A binder for this target, an ACT domain-containing protein from Nitrososphaerota, faces a mixed chemical problem. The site is largely helical and sets leucine and tyrosine side chains among charged and polar groups, so a partner must cover greasy surface without stranding a charge or a hydrogen-bonding group.

The target sequence: MYRDWSVSRAVRYLIGLEKGYKSALDGGYANLSALAKLLKPTLDALLGQDVKHSTIVTALKRVRGRFYGRRLATAQVIARSKLEAKTGLAKVILKRNRTSLRIARDLAIRVRGFFQLLDGITSITLICSQERLAEVRSEFPRPLIIGESESITALIIVSPSIIEKTHGVVSHILEWLANREINVEEVISCYKDTIILVATEDGGKAFDAINELITDCRRVVSRA

The starting design, a 64-residue minibinder with two helices: MRKMTPEERRELAERLLRATEEAAQEIYEEMRENGESGEDLEANQAILREIAEEHEAFIRRFFS

All structures here are computed, as are all effects on binding, and none has been tested experimentally. Swaps always refer to the binder, and each variant is compared with the current lead, initially the starting design.

## Variant 1

Q: What do A23D in helix 1 and I51F and F58Y in helix 2 do together?

A: Computed binding goes down sharply, and no reliable complex emerges. Binder Ala23 and Ile51 both rest on target Leu38, while binder Phe58 covers target Leu14, Leu17 and Glu18. Adding charge, bulk and a hydroxyl to this packing could each be costly, but their effects cannot be separated.

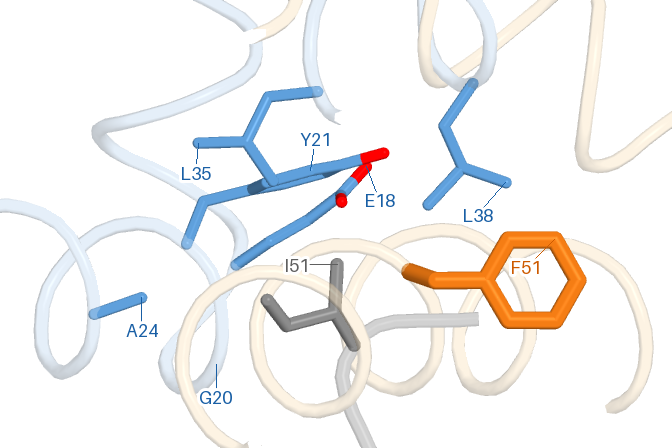
I51F overlaid on the earlier pose near target Tyr21, Leu35 and Leu38, with the old side chain gray, the new one orange and target residues blue. Here and below, any dashes link polar atoms that lie close in one sampled model; the text follows the consensus of the predictions, so the two can differ.

## Variant 2

Q: How does the design respond to M1H, A19K and L48M?

A: It is predicted to bind more tightly and becomes the current lead. Binder Leu48 only grazes target Leu38, whereas the flexible Met48 reaches target Tyr29 and Ala34. Binder Lys19 keeps alanine's contact with target Pro41; His1 gives up methionine's contact with target Arg3, and binder Ile51 leaves target Gly20. The new packing at position 48 may help, though no swap is tested alone.

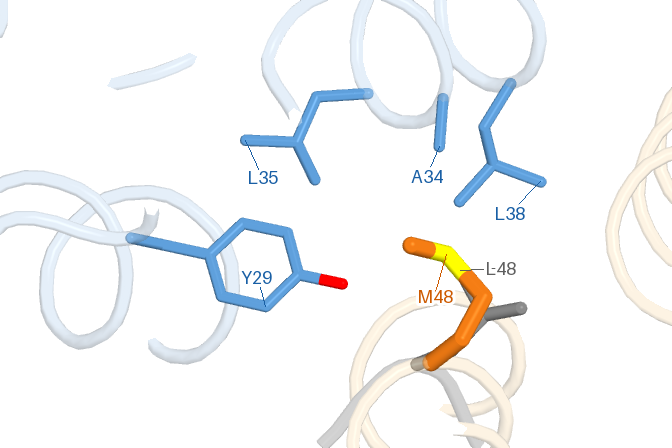
L48M beside target Tyr29, Ala34, Leu35 and Leu38.

## Variant 3

Q: What follows from E26D in helix 1 with E54Y and H55Q in helix 2?

A: Predicted affinity decreases greatly, leaving no dependable pose. In the current lead, binder Glu26 forms a salt bridge with target Lys37, Glu54 hydrogen-bonds to the backbone of target Gly20, and His55 hydrogen-bonds to target Glu18 and Thr42. Disturbing all three polar links at once may explain the loss.

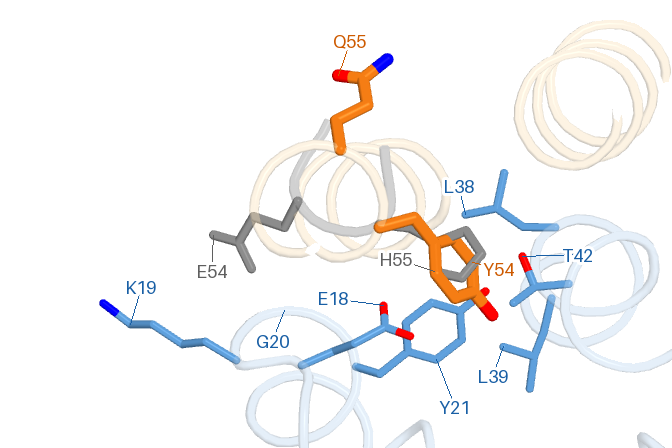
H55Q and E54Y overlaid on the earlier pose near target Glu18, Gly20, Tyr21 and Thr42.

## Variant 4

Q: What happens with A23W, A52M and H55D?

A: The variant is predicted to bind far more weakly, and its placement becomes uncertain. Binder Ala23 and Ala52 lie against target Lys37 and Leu38, respectively, where larger side chains may not fit. Binder Asp55 would also put a negative charge near target Glu18. Any of these could contribute.

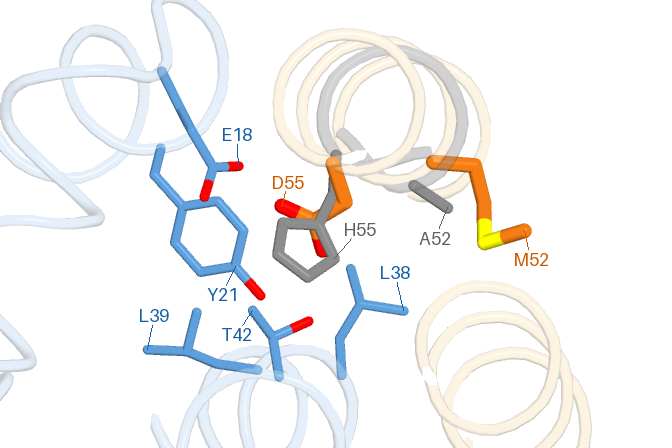
H55D and A52M overlaid on the earlier pose near target Glu18, Leu38 and Thr42.

## Variant 5

Q: How do L12W and L16N in helix 1 combine with H55R?

A: They are expected to reduce affinity severely, with no credible docking. Binder Leu12 only brushes target Ala45, but Leu16 covers target Pro41, Thr42 and Ala45, a job that polar asparagine probably does poorly. Bulky tryptophan, or a long arginine in histidine's place, may share the blame.

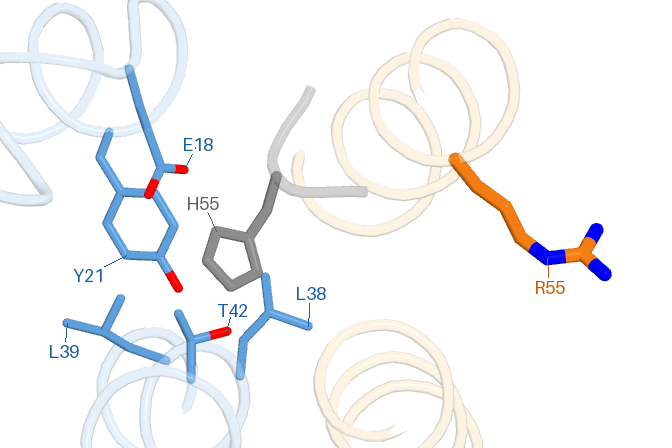
H55R overlaid on the earlier pose near target Glu18, Tyr21 and Thr42.

## Variant 6

Q: What does I51A, in the middle of helix 2, do alone?

A: Predicted affinity increases, and the swap joins the current lead. Binder Ile51 touches target Tyr21 and Leu35; alanine keeps only Tyr21. However, binder Met48 trades target Tyr29 for Leu35, and binder Ile47 gains target Ser23 and Ala24. The smaller side chain seems to let the helix settle differently, outweighing the loss of binder Glu54's hydrogen bond and Phe58's contact with target Leu17.

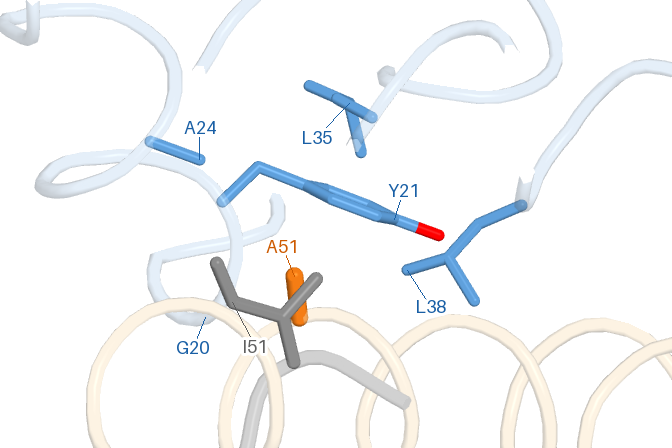
I51A beside target Tyr21, Ala24 and Leu35.

## Variant 7

Q: What comes of A24L and M31F in helix 1 with F62V near the C-terminus?

A: Computed binding goes up, and all three swaps are carried forward. Binder positions 24 and 31 touch the target only lightly before and after. Binder Val62 gives up most of phenylalanine's packing on target Tyr2, Tyr13 and Leu46, while neighboring binder Phe63 takes over Leu46. These contacts do not clearly explain the gain.

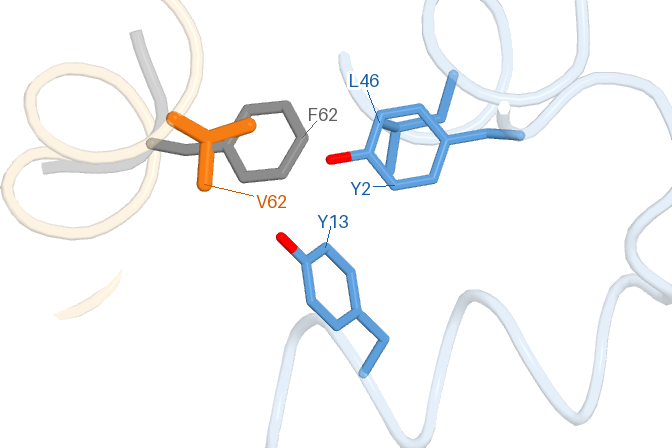
F62V beside target Tyr2, Tyr13 and Leu46.

## Variant 8

Q: What is the effect of E30D, D40E and E54A?

A: Predicted affinity decreases steeply, and the model finds no trustworthy pose. Binder Glu30 pairs with target Lys37, a bridge that shorter aspartate may not sustain. Binder Asp40 has no stable contact, while Glu54 lies against target Gly20, Tyr21 and the like-charged Glu18. This variant alone cannot identify the cause.

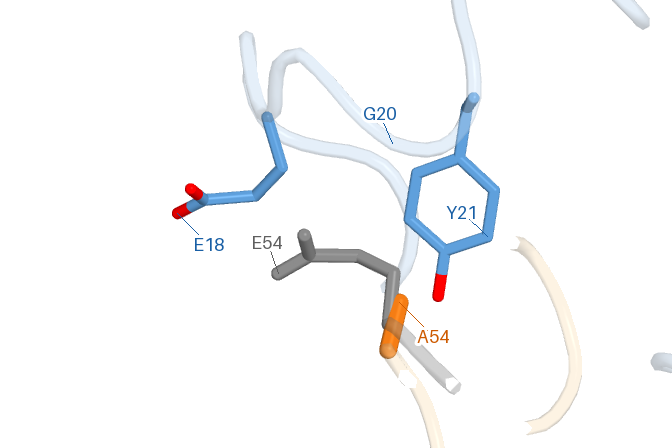
E54A overlaid on the earlier pose near target Glu18, Gly20 and Tyr21.

## Variant 9

Q: What does the charge reversal E50K in helix 2 do?

A: This design is predicted to bind much more weakly. Binder Glu50 rests on target Gly20, whereas lysine makes no lasting contact. One lost contact hardly accounts for so large a drop; an unfavorable charge near target Lys19 is one possibility.

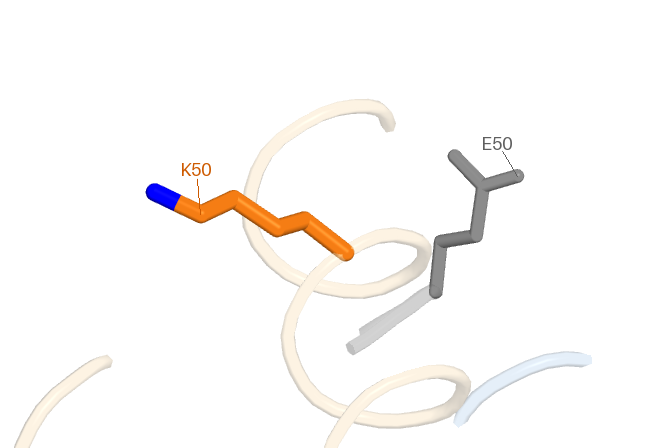
E50K with the old binder overlaid on the new pose and no target residue close enough to draw.

## Variant 10

Q: How does H55T fare on its own?

A: Computed binding stays about level, so the current lead stands. Binder His55 contacts target Leu14, Tyr21, Leu39 and Thr42, hydrogen-bonding to Tyr21 and Thr42. Threonine keeps Leu39 and the backbone bond to Tyr21, and adds another bond to that tyrosine. Elsewhere, binder Glu26 bridges to target Lys37, and binder Met48 exchanges target Leu35 for Ala24 and Asn31. Gains and losses apparently balance.

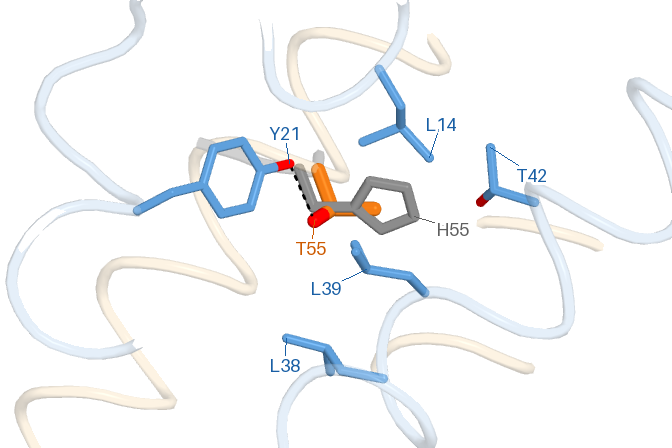
H55T beside target Leu14, Tyr21, Leu39 and Thr42.

## Variant 11

Q: What happens when N34D and E54A accompany H55T?

A: Predicted affinity is essentially unchanged, and the swaps are not kept. Binder position 34 makes no stable contact either way, and Thr55 again bonds to target Tyr21. Binder Ala54 retains only target Tyr21, shedding both some packing and the like-charge approach to target Glu18, effects that may cancel.

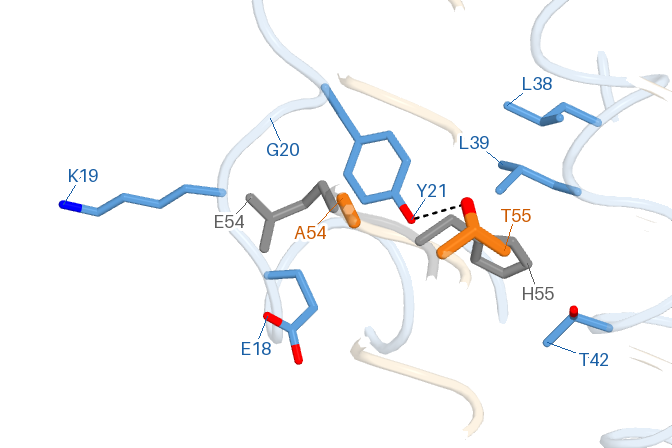
H55T and E54A beside target Glu18, Gly20, Tyr21 and Thr42.

## Variant 12

Q: What does E30D do by itself?

A: It is expected to reduce affinity drastically, and no reliable pose remains. Aspartate keeps the charge of binder Glu30 but is one methylene shorter, which suggests that the bridge to target Lys37 needs reach. Aspartate's weaker preference for helices may also matter. This swap would suffice to explain variant 8.

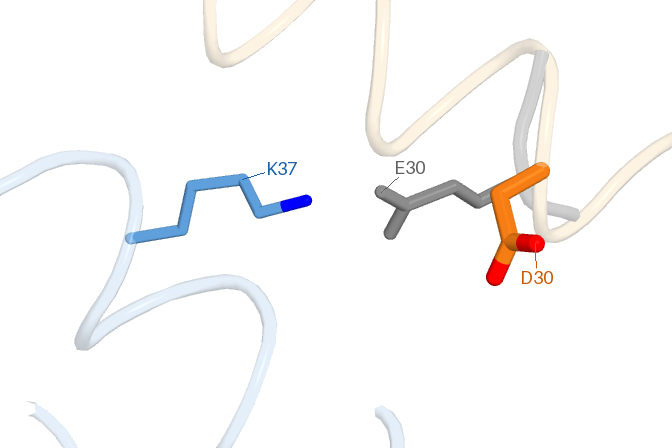
E30D overlaid on the earlier pose near target Lys37.

## Variant 13

Q: What follows from E22A in helix 1?

A: Computed binding goes down a long way, with no convincing complex. Binder Glu22 has no persistent target contact, so the interface contacts do not explain this result.

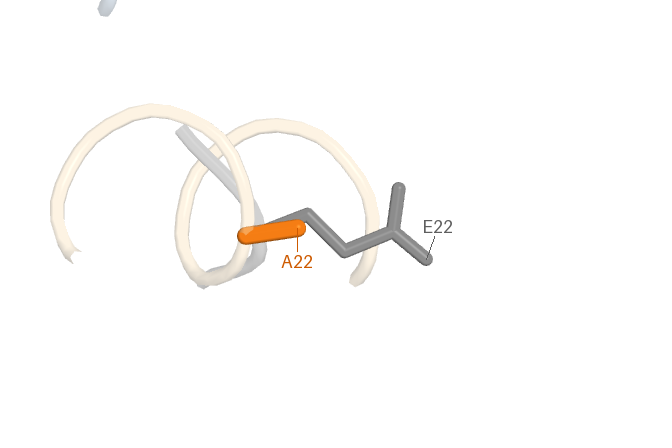
E22A overlaid on the earlier pose, with no target residue close enough to draw.

## Variant 14

Q: How does the charge reversal E53R in helix 2 fare?

A: Predicted affinity holds roughly steady, and the current lead stays. Neither side chain engages the target consistently, which probably explains the tolerance. A salt bridge appears between binder Glu26 and target Lys37 without evident benefit.

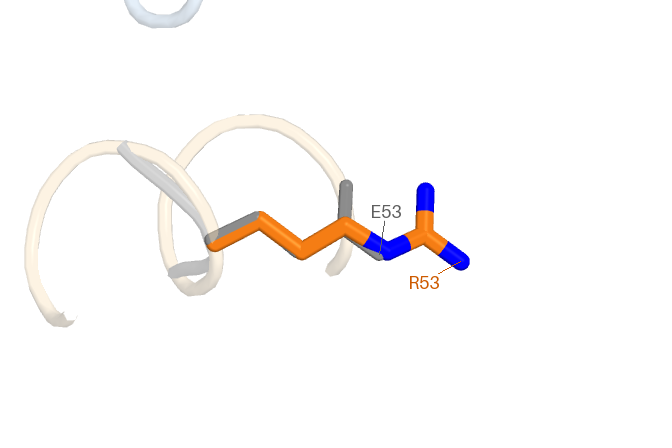
E53R, with no target residue close enough to draw.

## Variant 15

Q: What does F58M, late in helix 2, change?

A: The variant is predicted to bind more weakly. Binder Phe58 spans target Tyr13, Leu14 and Thr42, while methionine reaches only Leu14, and binder His55 loses its own contact with that leucine. A broad ring seems to cover this patch better than a narrow chain.

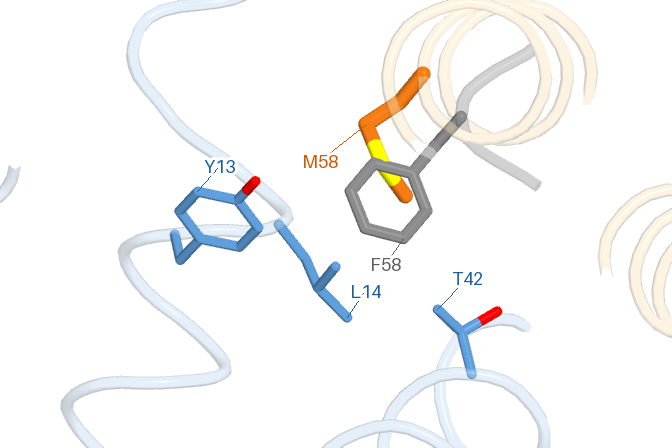
F58M beside target Tyr13, Leu14 and Thr42.

## Variant 16

Q: What results from L16Y and K19R in helix 1 with I59L in helix 2?

A: Predicted affinity decreases greatly. Binder Tyr16 keeps target Ala45 but loses leucine's contacts with Pro41 and Thr42, and binder Phe63 leaves target Leu46. Binder Arg19 still meets target Pro41, and position 59 still only skims target Thr42. Poor fit at position 16 is plausible but not isolated.

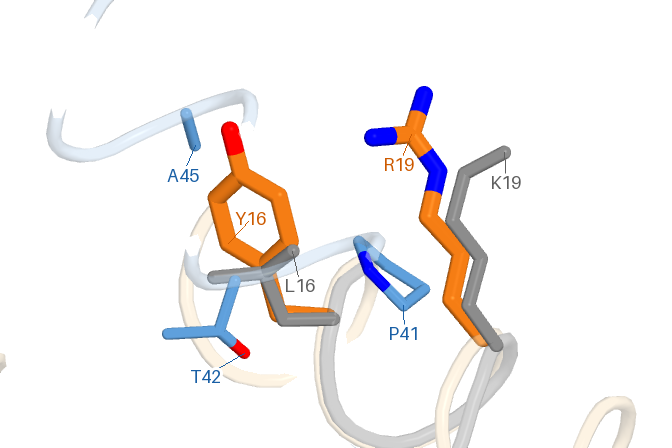
L16Y and K19R beside target Pro41, Thr42 and Ala45.

## What the target wants

The best design is variant 7, which carries M1H, A19K, A24L, M31F, L48M, I51A and F62V and is predicted to bind far more tightly than the start.

Its sequence: HRKMTPEERRELAERLLRKTEEALQEIYEEFRENGESGEDLEANQAIMREAAEEHEAFIRRVFS

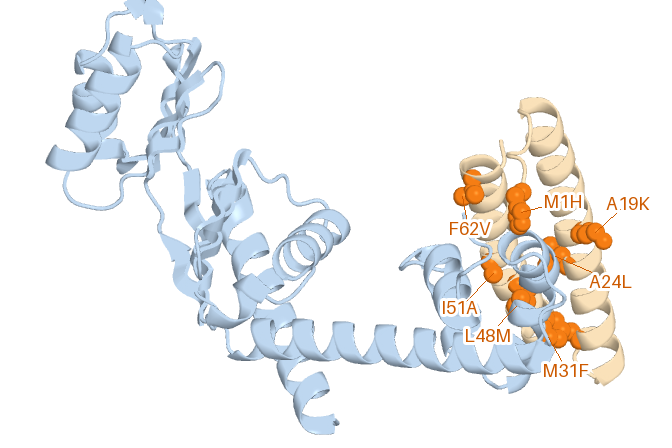
The final complex, with the target pale blue, the binder pale orange and side chains that differ from the start as orange spheres.

On binder helix 1, the predictions favor full-length Glu30 opposite target Lys37. The best design also keeps Leu16 on target Pro41, Thr42 and Ala45, with binder Thr20, Ala23 and Ile27 around target Leu38.

On helix 2, they favor small Ala51 against target Tyr21, with nonpolar Ile47 and Met48 packing nearby. Binder position 55 accepts histidine or threonine, both hydrogen-bonding to target Tyr21. Position 58 prefers phenylalanine to methionine over target Tyr13 and Leu14, and binder Phe63 covers target Leu46.

The predictions argue against shortening binder Glu30, reversing the charge of Glu50 or, for unclear reasons, replacing Glu22 with alanine. Bulk at binder positions 23, 51 and 52, asparagine or tyrosine at 16, and glutamine, aspartate or arginine at 55 also look risky, though these appear only in combination with other swaps.